Researcher: The target is a SnoaL-like polyketide cyclase from Thiodiazotropha: MQTPSEIVREWFDRVWNNGEAEFIDVGLAECCELTGLTPQPIQSPSDFHQFHQMMNNLFEDIHVEIDHIMESGESCSGVVTVTGTHRQSGRAIQFQSSFFGRIEEGKICHAINLTDYLSVLVQIGALPADAVEKGLAGESAL

The starting antibody Fv is: VH: EVQLVESGGGLVQPGGSLRLSCAASGFSVSEFVIHWVRQSPGKGLEWVARINALNNKPRYADSVKGRFTISADTSKNTAYLQMNSLRAEDTAIYYCSRLLGSFSDAIGYWGQGTLVTVSS VL: DIQMTQSPILLSASVGDRVTITCRASQDNGNYLAWYQQRTNGSPRLLIYSDSTLQSGVPSRFSGSRSGTDFTLTISSLQPEDEADYYCQQKYGSRLTFGAGTKVEIK

Predicted starting complex, target first:
């Protein structure tokens, strides 16, 4: 009964905004492929649990706001803004991620994410503010 | 330079209310969470609350939950602590603070403090 | 649910003495510890962060160390201006947890 966009909205709300880790097992297909969140693809709910725990260990106050969302057939795509607090430094973070996802039998089975981790690293002070400029000029940003 | 300046302390009767302000300079309250820490003779230093101004997500110590509300106004670069249903044990110097910004968990900056006295 | 037990509560020493203050965490969670100085009528001031790193502008006679859940602040040669209260602190999630403090007095 839920549309792809309704499924994706519920996913962000329950998994990230409310921190309901148990919903991961409901929302993801048992064999899935989610790229762009970790160096290696997430291929199961168990892999996502590890990622979810890692993010909550590094950040608190994680909140996902959907900026744009579109659907076509079984697919859903959009842009989200993520906010949170980096625990150790007390720095507030805000970054965007885009996604393209496919829904089968009410579950997310495939997704491609483009996540602005470079902005996160600059905001938490792990990289200097001019890291992109320096890197593109051929200089070490570190 | 980073500075935090508290205001709004004073004498208030039990059950009363008071609003504290923390004016920040040298950084934006949207860049770092703002903490309130209080100090009393009976309890020493005690964490009270903190706010992430980007998403308005607060966290509170159990001792103040339901009675205190922390907020922030990014346009004024100021955090606030609304204290309701005040009790004698809330008597303390209230400090506004910010973490250092390194990966250390340390408070790097403290304001001068504002005294709240809850007495009949 | 971490508690910080700080000792001694009161320490009386002479100028030039080596002074040691201890803070014990109730659990070993791997978290960093910070030390603060508070002079009479002043606000707390960061001395040591990340267990042993000296904050900029703090005299080198201050040092910090860690052994398991035991943390030590050392003043190698006590000076008159070091008369103050000293506090340890760790952070757990959103919560900042402080020791009860040590008052250092000059004899």
């Amino acid at each position: 009964m839920q549309t792809p966009s309704e499924i994706v909205r519920e996913w962000f709300d329950r998994v990230w905004n409310n921190g309901e880790a148990e919903f991961i097992d409901v929302g993801l297909a048992e064999c899935c492929e989610l790229t762009g969140l970790t160096p290696q693809p997430i291929q199961s709910p168990s892999d996502f649990h590890q990622f979810h725990q890692m993010m909550n260990n590094l950040f608190e106050d994680i909140h996902v706001e959907i900026d744009h969302i579109m659907e076509s057939g079984e697919s859903c795509s959009g842009v989200v803004t993520v906010t949170g607090t980096h625990r150790q430094s007390g720095r507030a973070i805000q970054f965007q991620s885009s996604f393209f996802g496919r829904i089968e039998e009410g579950k997310i089975c495939h997704a491609i994410n483009l996540t602005d981790y470079l902005s996160v690293l600059v905001q938490i002070g792990a990289l200097p503010a001019d890291a992109v400029e320096k890197g593109l000029a051929g200089e070490s940003a570190l | 330079e980073v500075q935090l300046v508290e205001s709004g302390g004073g004498l208030v009767q039990p059950g009363g209310s008071l609003r504290l302000s923390c004016a920040a300079s040298g950084f934006s309250v949207s860049e770092f969470v703002i903490h309130w820490v209080r100090q009393s003779p009976g309890k020493g230093l005690e964490w009270v609350a903190r706010i992430n101004a980007l998403n308005n997500k607060p966290r509170y110590a159990d001792s103040v939950k339901g009675r205190f509300t922390i907020s922030a106004d990014t346009s004024k670069n100021t955090a606030y602590l609304q204290m309701n249903s005040l009790r004698a044990e809330d008597t303390a110097i209230y400090y506004c603070s910010r973490l250092l910004g390194s990966f250390s968990d340390a408070i790097g900056y403290w304001g001068q403090g504002t005294l709240v006295t809850v007495s009949s | 649910d971490i508690q910080m037990t700080q000792s001694p509560i009161l320490l009386s020493a002479s100028v030039g003495d080596r002074v040691t203050i201890t803070c014990r965490a109730s659990q070993d969670n791997g978290n960093y510890l910070a030390w603060y100085q508070q002079r009479t009528n002043g606000s707390p001031r960061l001395l040591i962060y990340s267990d042993s790193t000296l904050q900029s502008g703090v005299p080198s006679r201050f040092s910090g160390s860690r052994s398991g859940t035991d943390f030590t602040l050392t003043i190698s040669s006590l000076q008159p201006e070091d008369e103050a209260d000293y506090y340890c602190q760790q952070k757990y999630g959103s919560r900042l947890t402080f020791g009860a403090g040590t008052k250092v007095e000059i004899k």

Modeller: Every structure and binding outcome here comes from computation rather than experiment.

Researcher: Numbering each chain sequentially, what does VH L99F do in CDR-H3?

Modeller: It is predicted to bind better and becomes the parent sequence. Like leucine, phenylalanine rests against target Ser89 and Gly90, and its broad ring may cover this loop more fully.

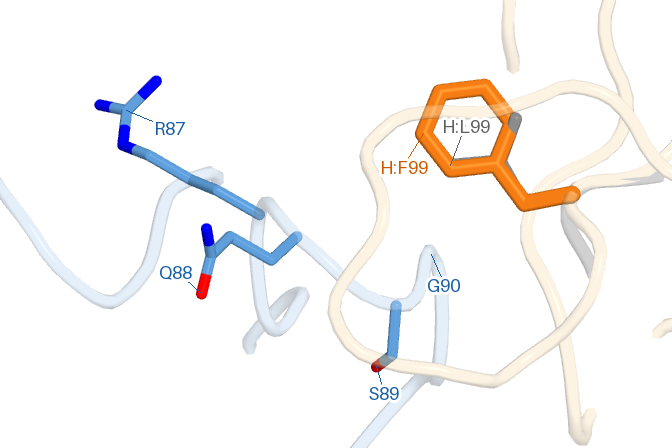
VH L99F near target Ser89 and Gly90, with the old side chain gray, the new one orange and target residues blue. These views use one predicted model apiece and draw its polar contacts as dashes; only those that persist from model to model count as bonds in the text.

Researcher: And VH N55Q, in CDR-H2?

Modeller: Predicted affinity decreases sharply, so asparagine stays. Glutamine keeps the hydrogen bonds to target Thr83 and the Asp61 backbone, but VH Leu54 loses target Ile93 and VH Lys57 loses target His63. Those losses alone may not explain the drop.

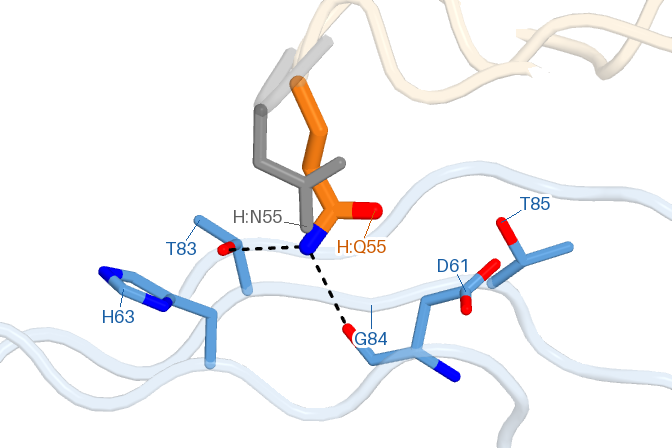
VH N55Q near target Asp61, His63 and Thr83.

Researcher: What about VH D105T, in CDR-H3?

Modeller: It is expected to hurt badly and is dropped. Aspartate lies against target Gln88, their backbones hydrogen-bonded, whereas the variant cannot be placed reliably. Threonine branches close to the backbone, which might distort the loop.

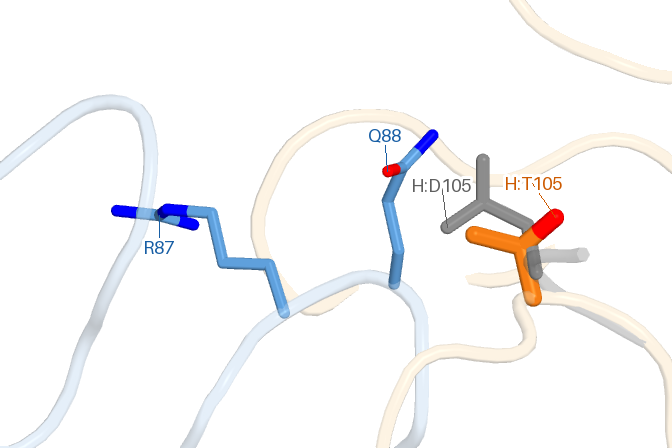
VH D105T, overlaid on the parent's pose, near target Arg87 and Gln88.

Researcher: How does VL G93D fare in CDR-L3?

Modeller: Predicted binding is essentially unchanged, so glycine stays. It only grazes target Glu60 and Arg87, and aspartate grazes just Arg87, forming no salt bridge.

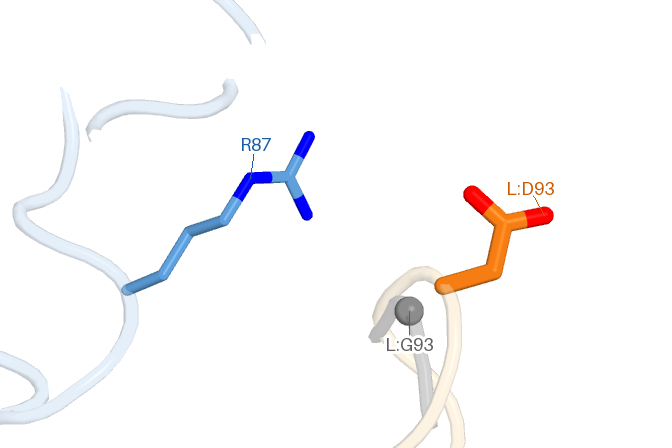
VL G93D near target Arg87.

Researcher: And VH S102D, in CDR-H3?

Modeller: Predicted affinity is about the same, and the parent sequence stands. Either residue merely brushes target Gln88 and Ser89, so the added charge apparently finds no partner.

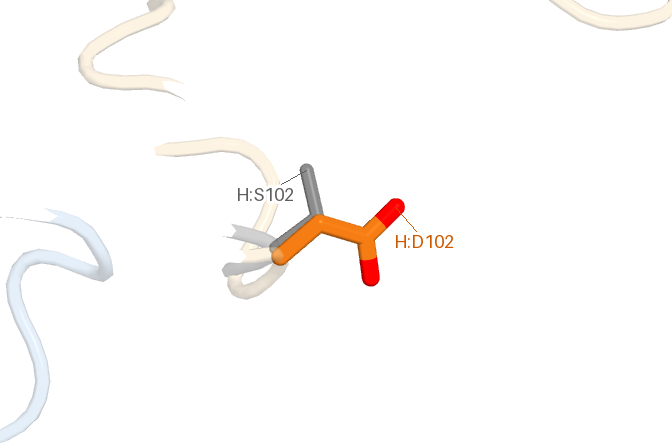
VH S102D, with no target residue close enough to draw.

Researcher: What about VH S102G with VL R95P?

Modeller: Predicted binding is improved, and both enter the parent sequence. VH Gly102 gains a backbone hydrogen bond with target Ser89, while VH Gly101 loses its bond to target Arg91. Glycine's flexibility may let the backbones meet. VL position 95, in CDR-L3, has no lasting target contact either way, but proline could shape that loop, so neither substitution gets sole credit.

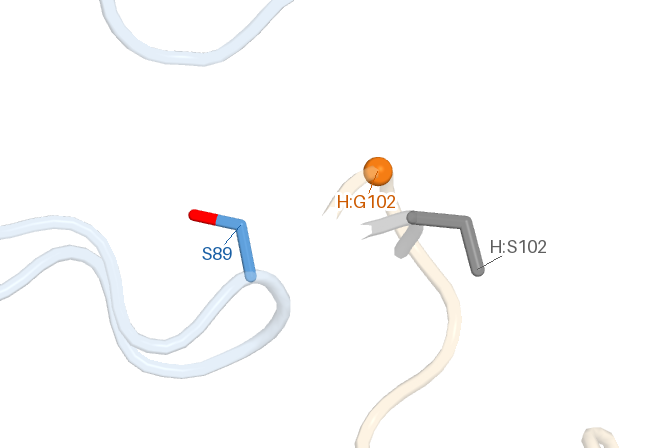
VH S102G near target Ser89.

Researcher: What happens with VH S30T and F32Y, in CDR-H1, plus VH N55Q?

Modeller: This variant is expected to be a stronger binder, and all three carry forward. VH Thr30 still skims target Ala92, and VH Tyr32 lies against target Arg91 as phenylalanine did. New hydrogen bonds join the VH Glu31 backbone to target Arg91, and VH Gln55 to the target Thr83 backbone. Contacts with target Ile62, His63 and Ile93 are lost. N55Q alone is unfavorable in the earlier parent, so its effect may depend on the surrounding sequence, or the other substitutions may outweigh it.

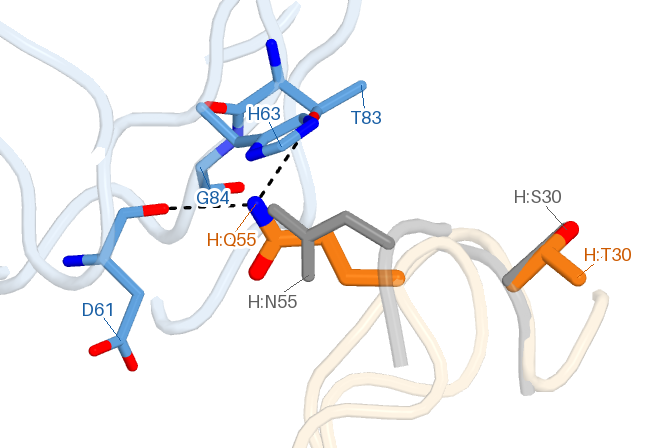
VH N55Q and S30T, shown with target Asp61, His63 and Thr83.

Researcher: And VH V33P and Q55M with VL G93N?

Modeller: Predicted binding is greatly reduced, so none is kept. No trustworthy pose emerges. Proline lacks the amide hydrogen that VH Val33 may use to bond with the target Gly90 backbone, and methionine cannot reproduce the hydrogen bonds of VH Gln55. Either could be responsible, while VL Gly93 has little contact to lose.

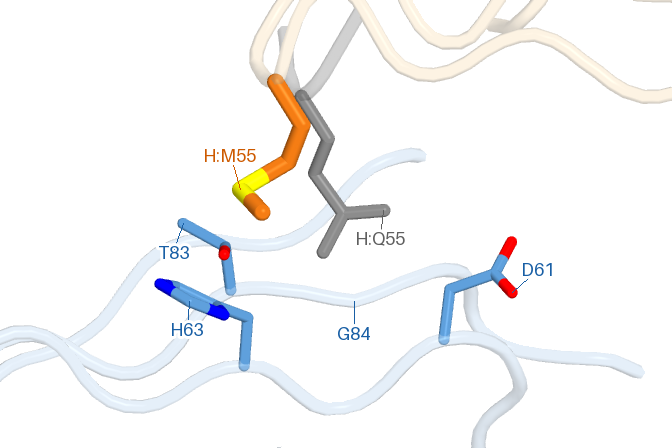
VH Q55M near target Asp61 and Thr83.

Researcher: How about VH R50Q, in CDR-H2, with VH D105L?

Modeller: The pair is predicted to bind worse and is set aside. VH Arg50 forms salt bridges with target Glu60 and Asp61, whereas neutral glutamine hardly reaches Glu60. Leucine preserves the contacts with target Gln88, so the lost positive charge seems the likelier cause.

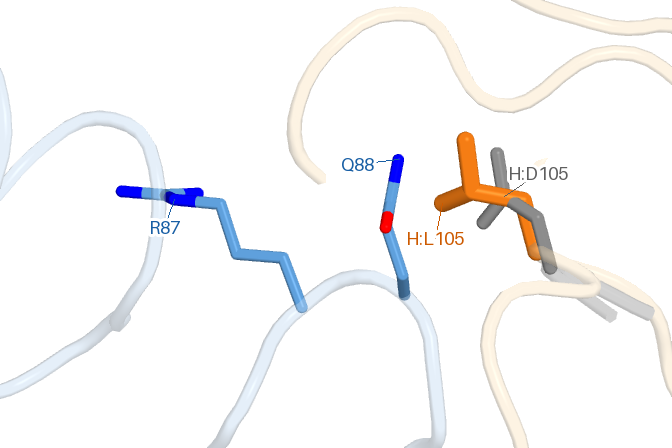
VH D105L near target Arg87 and Gln88.

Researcher: What does VH Y32L do?

Modeller: Predicted affinity decreases, so tyrosine stays. Leucine still meets target Arg91, but the VH Glu31 backbone loses its bond there. VH Asp105 also stops packing against target Gln88, though VH Gln55 gains target Gly84. An aromatic face may hold the arginine's flat, charged group better.

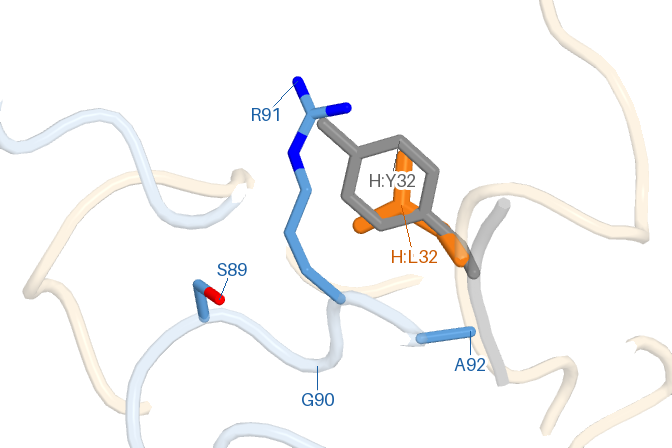
VH Y32L near target Arg91 and Ala92.

Researcher: And VH N52T, F103I and S104T together?

Modeller: That is expected to be a much weaker binder and is not kept. VH Asn52 hydrogen-bonds to target Thr85 and the Gly84 backbone, while threonine only brushes Thr85. VH Phe103 spans target His86, Gln88, Ile124 and Ala126, while the smaller isoleucine retains only Gln88. VH Gln55 also loses its bond to the target Thr83 backbone, and VH position 104 remains marginal. Both polar and packing losses plausibly contribute.

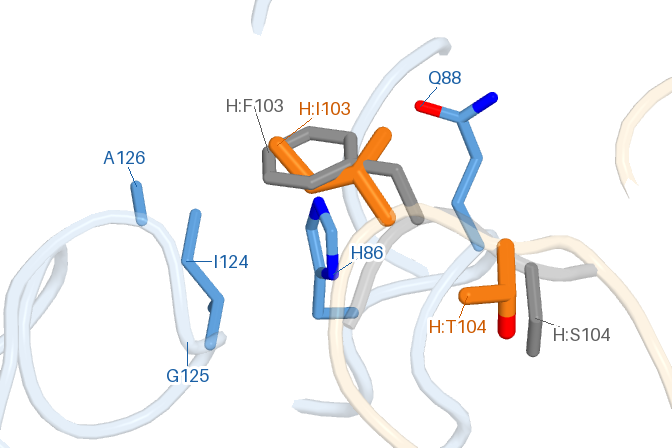
VH F103I and S104T near target His86, Gln88 and Ile124.

Researcher: What about VH R50P with N52D?

Modeller: Predicted affinity decreases steeply, leaving the parent sequence in place. The variant has no dependable pose. Proline removes the charge that pairs with target Glu60 and Asp61, and aspartate may be repelled by that acidic patch.

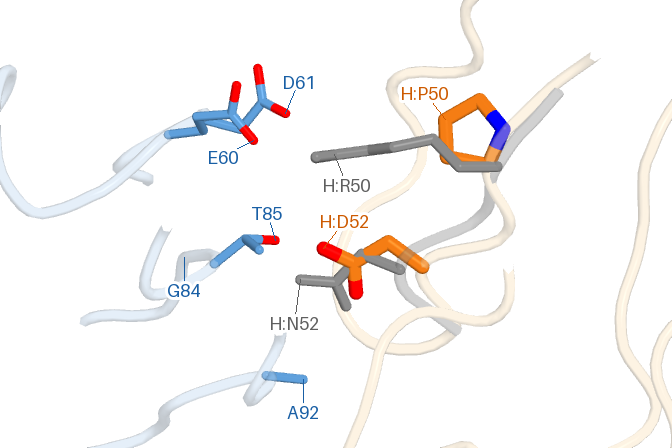
VH R50P and N52D, overlaid on the parent's pose, near target Glu60, Asp61 and Thr85.

Researcher: How does VH G102V fare?

Modeller: It is expected to hurt, so glycine remains. The backbone bond with target Ser89 disappears, and a new one between VH Ser104 and target Gln88 apparently cannot compensate. Serine and aspartate also lack the Ser89 bond, suggesting that it needs a backbone shape suited to glycine.

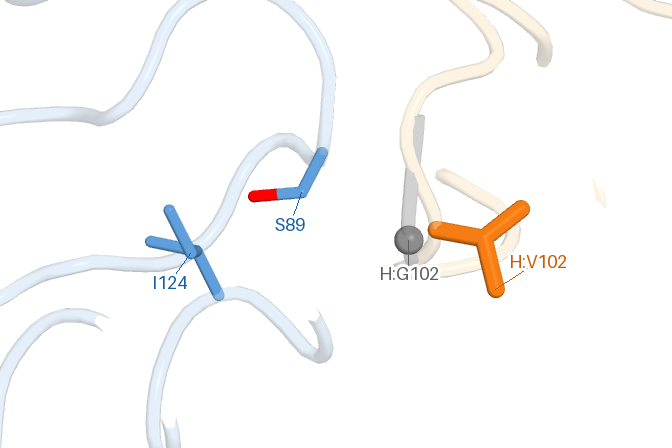
VH G102V near target Ser89 and Ile124.

Researcher: And its neighbor, VH G101M?

Modeller: It is predicted to bind far worse and is discarded. Glycine lightly touches target Ser89, and methionine finds no stable contact. VH Gly102 and Gln55 lose their bonds to the target backbone at Ser89 and Thr83, respectively, so the added bulk may displace the loops.

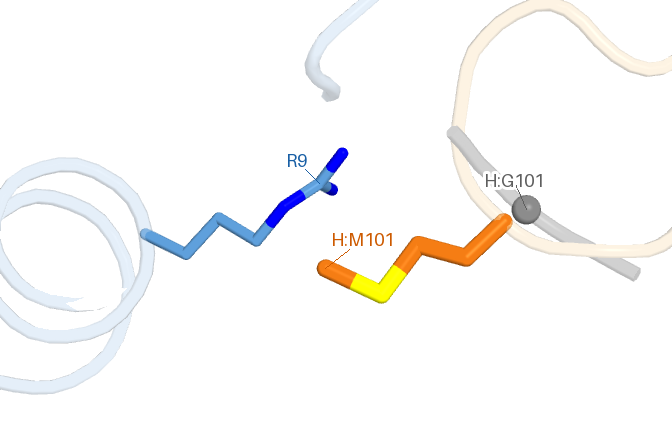
VH G101M, with the old binder overlaid on the new pose, shown with target Arg9.

Researcher: What happens with VH D105F and A106D?

Modeller: Predicted binding is severely reduced, and neither is kept. The pose shifts: VH Phe105 meets target Thr38, Ile42, Asp47, Gln50 and Phe51 instead of Gln88, and VH position 106 grazes target Gln40 instead of Gln88. Contacts along target Thr83 to Thr85 are lost, and the new packing seems a poor replacement.

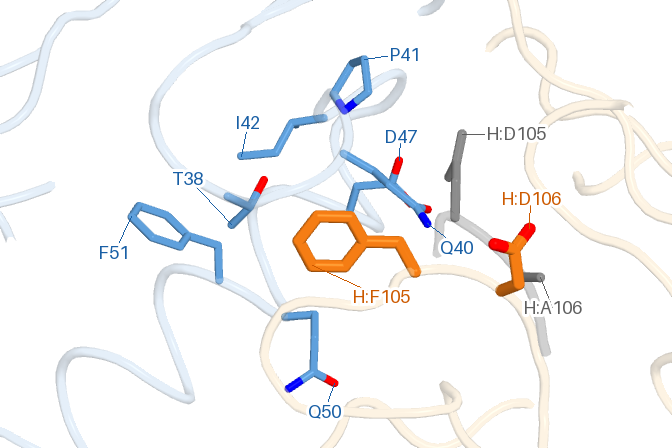
VH D105F and A106D, with the old binder overlaid on the new pose, near target Gln40, Ile42 and Phe51.

Researcher: And VH Y32L with G102N?

Modeller: This variant is expected to be a far weaker binder, so the parent sequence stands. Leucine again touches target Arg91 while VH Glu31 loses its bond there, and asparagine forfeits the backbone bond with target Ser89. Gains elsewhere, including a VH Gly101 bond to target Arg91, apparently fall short. Since Y32L alone costs less, G102N probably adds to the loss.

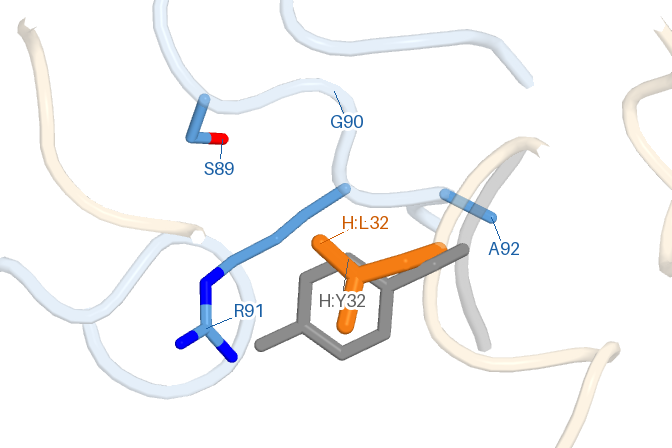
VH Y32L near target Ser89 and Arg91.

Researcher: Which design is best overall?

Modeller: The one carrying VH S30T, F32Y, N55Q, L99F and S102G with VL R95P. It has a confidently modelled interface and is predicted to bind far better than the start: VH: EVQLVESGGGLVQPGGSLRLSCAASGFSVTEYVIHWVRQSPGKGLEWVARINALQNKPRYADSVKGRFTISADTSKNTAYLQMNSLRAEDTAIYYCSRFLGGFSDAIGYWGQGTLVTVSS VL: DIQMTQSPILLSASVGDRVTITCRASQDNGNYLAWYQQRTNGSPRLLIYSDSTLQSGVPSRFSGSRSGTDFTLTISSLQPEDEADYYCQQKYGSPLTFGAGTKVEIK

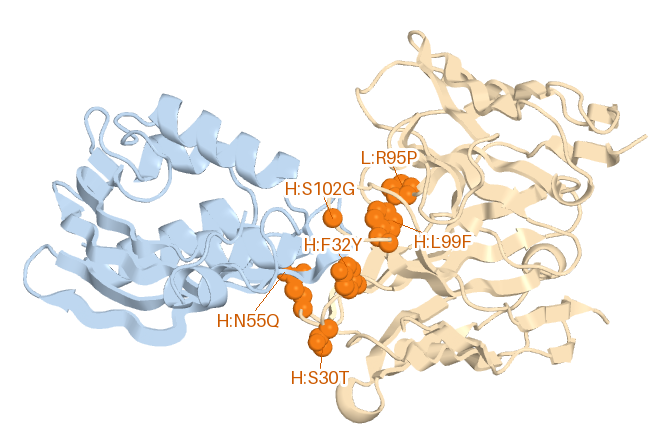
The final complex, with the target pale blue, the binder pale orange and side chains that differ from the start as orange spheres.

Researcher: What does this target want from a binder?

Modeller: The predictions favor backbone pairing along target Gln88 to Ala92, through VH Glu31, Val33, Gly102 and Asp105. Around that, they favor aromatic rings: VH Tyr32 on target Arg91, VH Phe99 on target Ser89 and Gly90, and probably VH Phe103 by target His86 and Ile124. Target Glu60 and Asp61 appear to suit positive partners, here VH Arg50 and Arg59, while target Thr83 to Thr85 takes hydrogen bonds from amides at VH 52 and 55.

The predictions disfavor replacing glycine at VH 101 or 102, and placing leucine at VH 32 or threonine at VH 105. Less certainly, because those substitutions come in combinations, they also disfavor proline at VH 33 or 50, phenylalanine at VH 105, and losing positive charge beside the acidic patch.